# Side-chain requirements of a minibinder for a bacteriocin immunity protein

The target is a bacteriocin immunity protein from *Latilactobacillus*.

Target sequence: MKNMPISRQQQIVTLLINLKYELSRQDSIELTTECIDNLTQPELNDFMINVALNQFLKEMTNLIGFEGLKLNQNAAEIVAQLKELSLKKTGRSPLSSLLFSSLFGNW

Starting minibinder sequence: SEEAELAAAAEEYPPETRLLEELAEQAEEEFRSAESPREIRRIGRDNADDFENLLDSVDDPEERRFLLRVIFELLRRLRRVIQEVLSQ

The predicted pose of the binder on its target:
């Protein structure tokens, strides 16, 4: 029987499940569970996967930075791996620059 | 009108348009919580990069074009938020 490569979506879900077991604060557990539920729906495309992961990472960062959440070492490493899978690129592209300019304009 | 463009995109690509709107609402909260102009610029750079990366996930050129218009409208709204925060 051939082993199929694990998809990016499945890698993300596996990491979120592992993260959930490393968390003890209920709000962080609920946040992680919600992301898992969003990502286990049928027929997700990459756009939907990226939005769900980005929303989760933003909210998790808020809990850590502003609401006192402490991650143990395993959880912190898992969050770092999720950031790598978010397909975030440091942009120097013309489009990224144009979008940034739209926020700050000449005014 | 930009409102008409957003409404049209919502009718044709409802899940994607709604998700972009949710991301913009989250970005608004980030800007309003920012403690310095430097942090506001970092939030803006990060969100611009996020929106472009999400567009890169879209294979259909027609869908990309519609969602790009949605993104510009949302950025215009966020620009007003940034201006409010900086005036305080």

All structures and binding outcomes here are computed predictions, not measurements.

## Binder helix 3 and its neighbours

The first design carries R45Q, which removes a positive charge from binder helix 3. The starting design has no reliable pose on the target, so neither R45 nor any other residue has assignable contacts. With R45Q introduced, predicted affinity holds steady. The pose remains uncertain, and the starting design stays the running best.

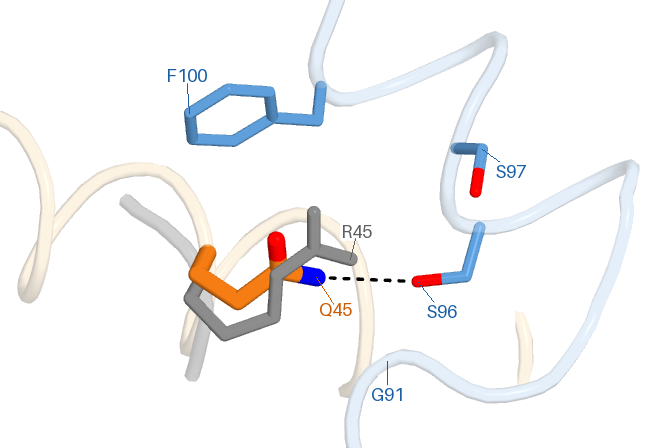
R45Q near target G91, S96, S97 and F100, with the old side chain gray, the new one orange and target residues blue. Only one of the repeated predictions is pictured each time, with dashes for its possible hydrogen bonds; only those that persist from model to model count as bonds in the text.

G44Q adds a side chain to the preceding glycine. Modelled engagement of the target wanes. The variant is not reliably placed either, so contacts cannot explain the decline.

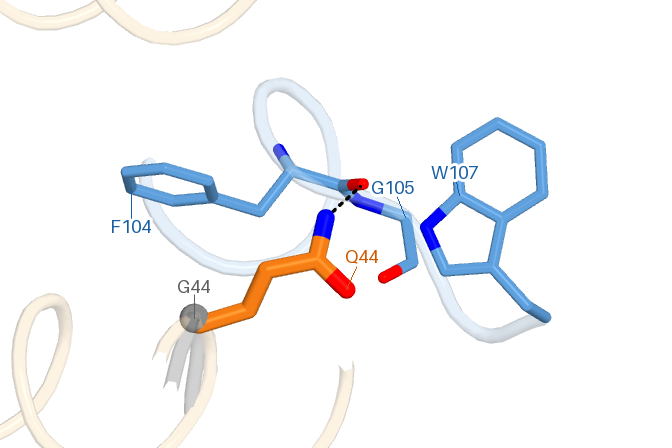
G44Q near target F104, G105 and W107, with the old binder laid onto the new pose.

E30M in helix 2 and D49L in helix 3 replace two acidic residues with hydrophobic ones. The pair appears inconsequential for predicted binding, and the added nonpolar surface yields no defined interface.

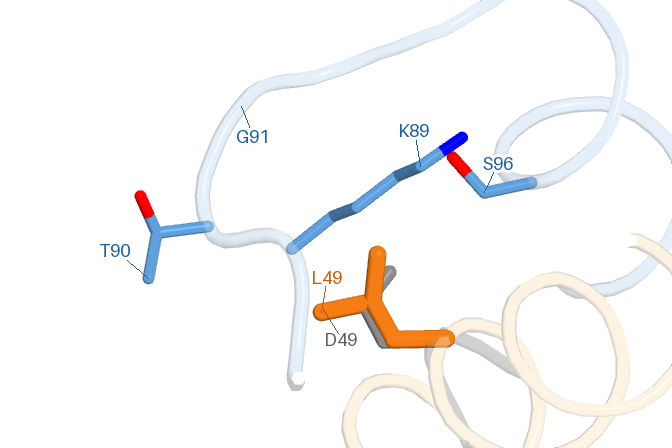
D49L near target K89, T90, G91 and S96.

R41Y exchanges a helix 3 arginine for an aromatic ring. Computed affinity stays about level, and the binder's position is still unresolved.

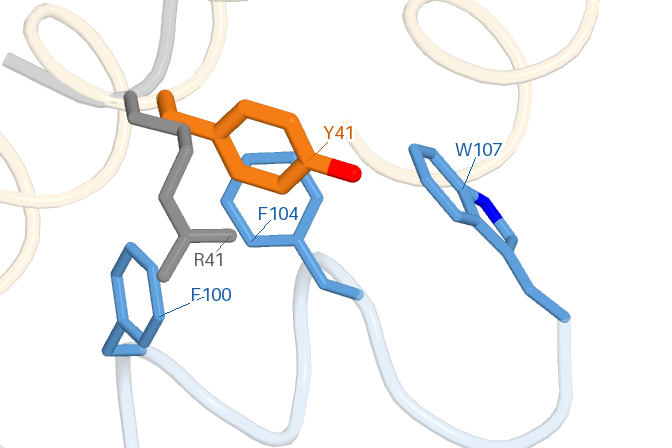
R41Y near target F100, F104 and W107.

The next design combines I40L, an isomeric swap in helix 3, with L78Y, a larger residue in helix 4. Predicted engagement persists essentially unchanged, again without a dependable pose.

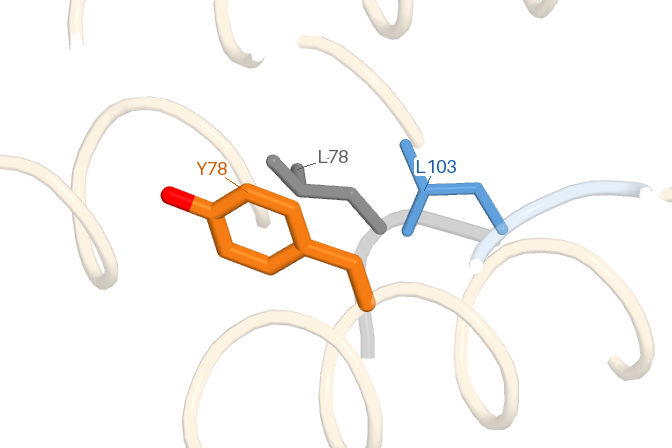
L78Y near target L103.

I40D puts a negative charge in place of the same isoleucine. It appears to matter little for modelled binding. With both designs lacking a defined interface, this is weak evidence that the position tolerates charge.

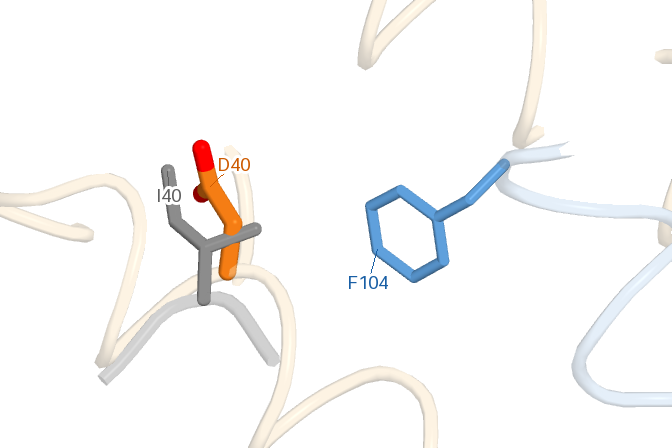
I40D near target F104.

L19V shortens a leucine in helix 2, while L54M makes one in helix 3 more flexible. With both introduced, expected affinity holds steady, and no contacts can be assigned.

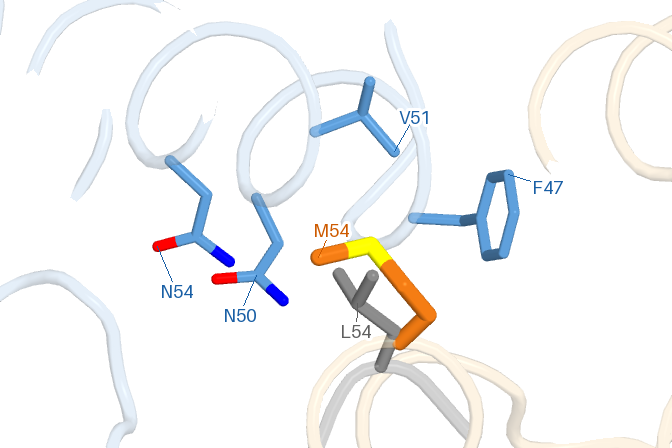
L54M near target F47, N50, V51 and N54.

## Binder helices 2 and 4

E35D shortens an acidic residue in the loop after helix 2, and L75Y enlarges a leucine in helix 4. Predicted engagement by this variant weakens. Without a trustworthy pose, the loss cannot be traced to either mutation. The starting design is still the running best.

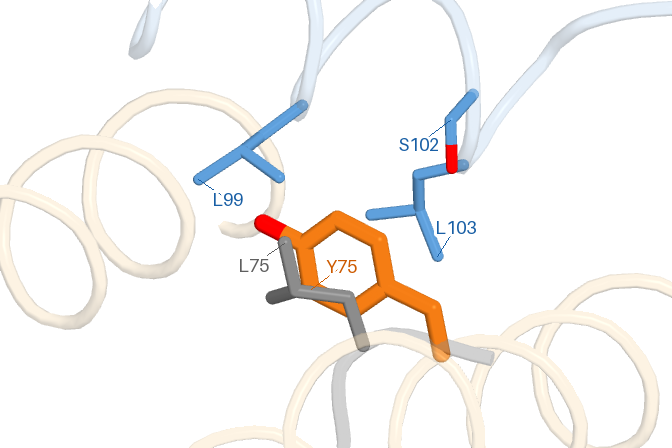
L75Y near target L99, S102 and L103.

L19A trims the helix 2 leucine to a methyl group, and Q83K adds a positive charge to helix 4. Neither original residue has known partners. The pair appears beneficial to predicted binding and is carried forward as the running best. A defined pose emerges, in which A19 rests against target M48 and V51, while K83 makes no consistent target contact. A small residue at 19 may let the helix approach more closely than leucine or valine allows, although the two mutations are not tested separately.

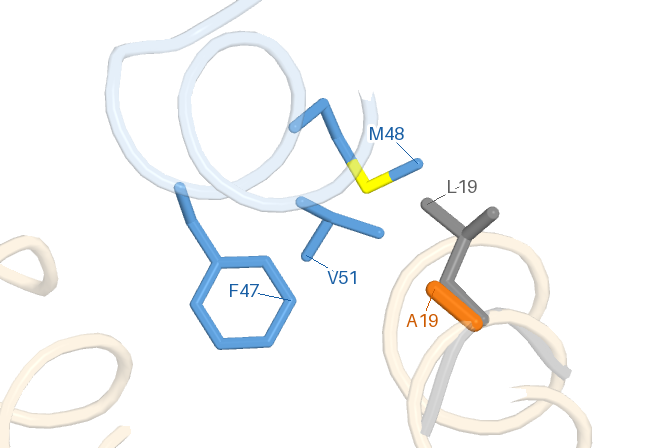
L19A near target F47, M48 and V51.

## The surface facing target L99, L103 and F104

R79T alters a helix 4 arginine that lies against target L103 in the running best. With R79T introduced, predicted affinity falls sharply, and the pose is no longer reliable. Arginine's long aliphatic stem probably covers L103 in a way that threonine cannot, and β-branched residues also suit helices less well.

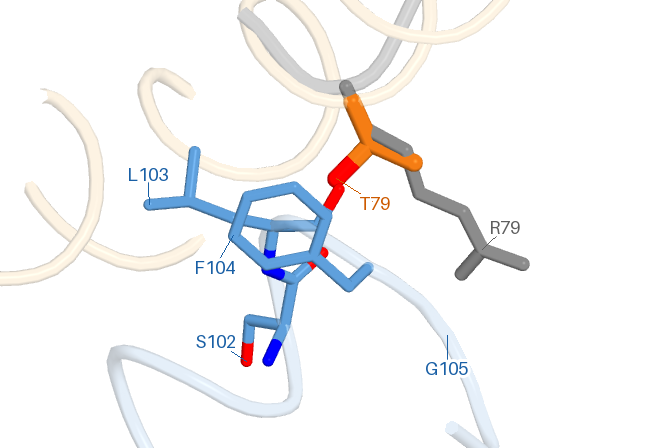
R79T near target S102, L103, F104 and G105, with the variant laid onto the earlier design's pose.

F51I and L78W are introduced together. Binder F51, in helix 3, only grazes target L99, whereas L78 sits against target L103. Modelled engagement wanes severely, and the defined pose disappears. Tryptophan may crowd L103, or losing the phenylalanine ring may disturb the binder's own packing, but this design cannot distinguish the two.

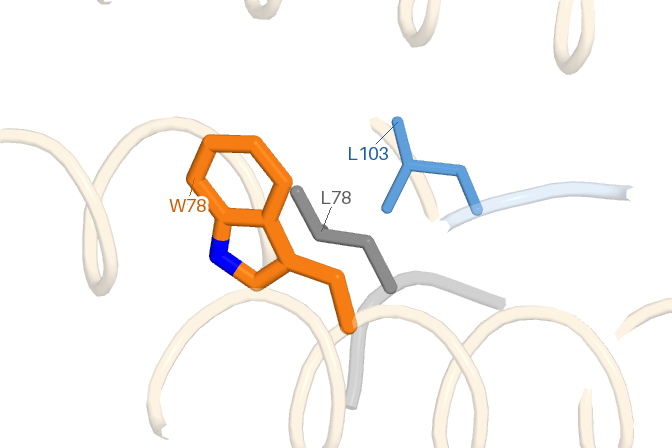
L78W near target L103.

I40Q and R79I change residues that contact target F104 and L103, respectively. The combination appears detrimental to predicted binding and leaves the pose uncertain. Glutamine is a polar substitute beside an aromatic ring, and isoleucine, like threonine, is shorter than arginine and β-branched. Either could contribute. The decline is smaller than with R79T, perhaps because isoleucine retains more nonpolar surface.

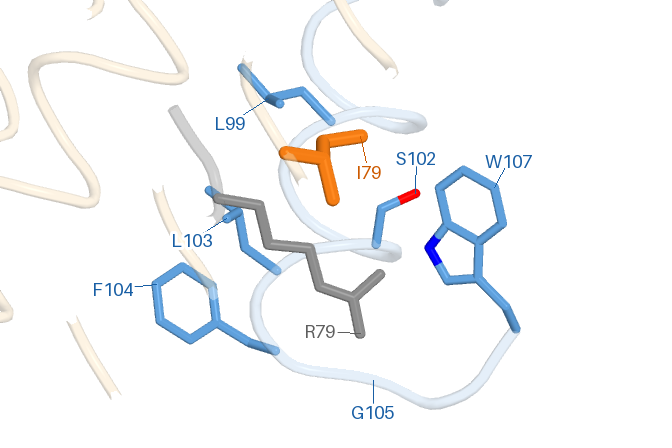
R79I near target L99, S102, L103, F104, G105 and W107.

F51M, made alone, replaces the ring that brushes target L99 with a flexible chain. Computed affinity drops steeply, and the binder loses its defined placement. So marginal a contact does not explain the effect. F51 may instead brace the binder's helices, which would also fit the decline in the design containing F51I.

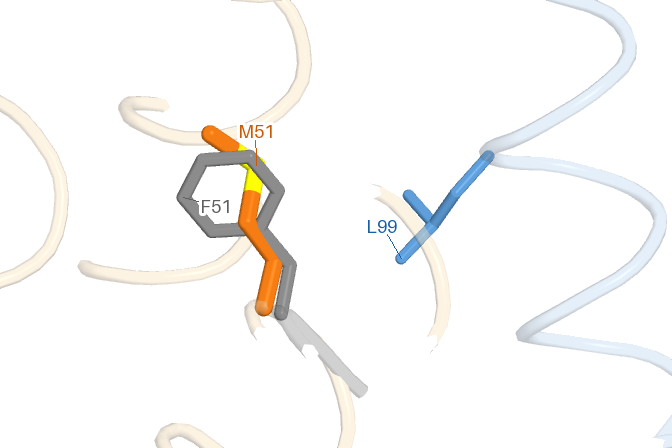
F51M near target L99, with the variant laid onto the earlier design's pose.

## The end of binder helix 3

N53F and S57Q enlarge two polar residues in helix 3. Binder N53 lies against target K89, and S57 against target D46. Predicted engagement by the double variant diminishes, and no reliable pose remains. This polar stretch may have little room for larger side chains, though neither mutation is isolated.

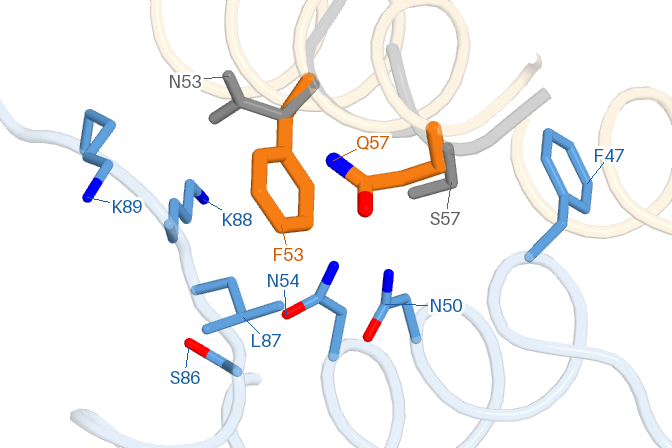
N53F and S57Q near target F47, N50, N54, S86, L87, K88 and K89.

L55I shifts the branch point of a helix 3 leucine that makes only glancing contact with target L95. It appears strongly beneficial to predicted binding and joins L19A and Q83K in the running best. I55 touches L95 just as lightly, and the contacts change elsewhere. Binder N53 gains hydrogen bonds to target N50, N54 and the backbone of S86. Meanwhile, binder Q26 loses its hydrogen bond to target E59, and binder I71 no longer rests on target L99. Isoleucine plausibly adjusts how helix 3 sits, bringing N53 within reach of its new partners.

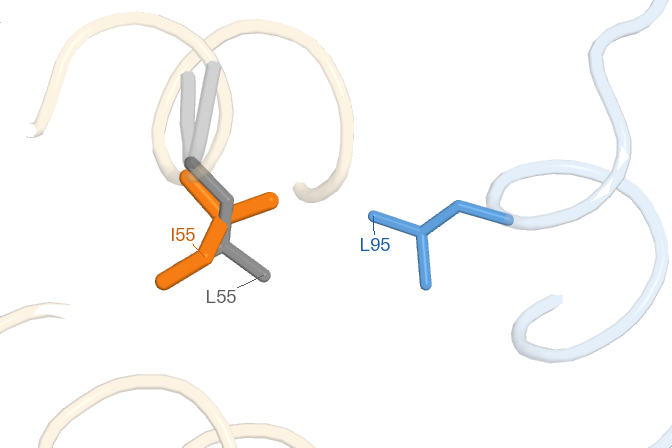
L55I near target L95.

R45Q and N53F are then combined on this background. Binder R45 lies against target F100 and R92, close to the latter's like charge, while N53 makes its new hydrogen bonds and touches target K88. With both mutations introduced, predicted affinity falls. Q45 keeps the F100 contact and no longer meets R92. F53 rests against target N50, N54, S86 and K88 but cannot hydrogen-bond to them, and binder S57 loses its bond to the backbone of target F47. The lost hydrogen bonds probably outweigh any relief of repulsion. That reading fits both designs containing N53F, although neither tests it alone.

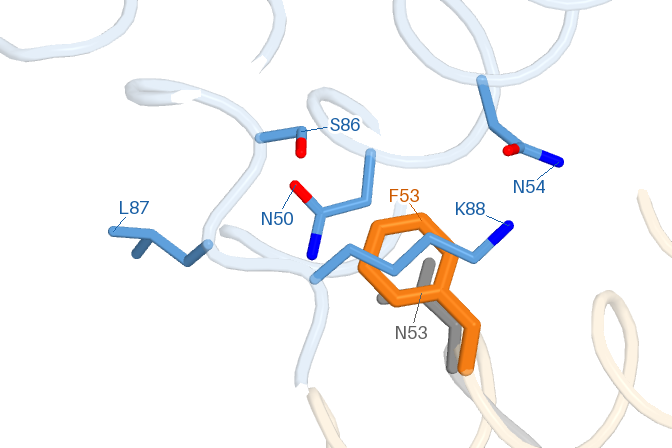
N53F near target N50, N54, S86, L87 and K88.

## The interface as a whole

The best design overall carries L19A, L55I and Q83K. It is predicted to bind far better than the starting design, through a confidently modelled interface.

Final sequence: SEEAELAAAAEEYPPETRALEELAEQAEEEFRSAESPREIRRIGRDNADDFENLIDSVDDPEERRFLLRVIFELLRRLRRVIKEVLSQ

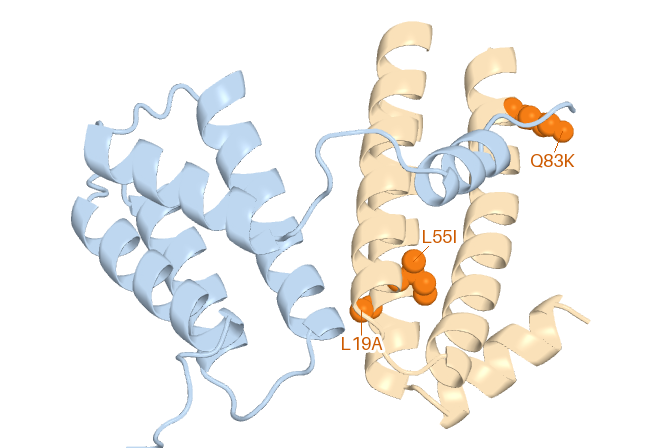
The final complex, with the target pale blue, the binder pale orange and side chains that differ from the start shown as orange spheres.

The predictions favor a binder that covers two hydrophobic areas of the target. Around target F47 and V51, the binder supplies a small A19 and aliphatic L20, L54, V58 and L67. Across target L98, L99, F100, L103, F104 and W107, it supplies I40, A48, F72, L75, L78, I82 and L86, together with the long side chains of R41, R45, R79 and K83. Most of these assignments rest on the modelled structure rather than on single mutations.

Between and beside these areas, the predictions favor complementary polar groups. Acidic binder residues meet target lysines, with E30 pairing with K58, D50 with K88, and E52 and D56 with K89. Binder E16 and D49 hydrogen-bond to target N45 and S96, respectively. A compact amide at binder position 53 suits target N50, N54 and the S86 backbone, and a serine at 57 reaches the backbone of target F47.

The models also favor phenylalanine at binder position 51 and isoleucine at 55, although both scarcely touch the target and probably act by positioning other residues. They argue against replacing F51 or shortening R79 and, less directly because the mutations come in pairs, against bulkier residues at 53, 57 and 78 or a polar one at 40.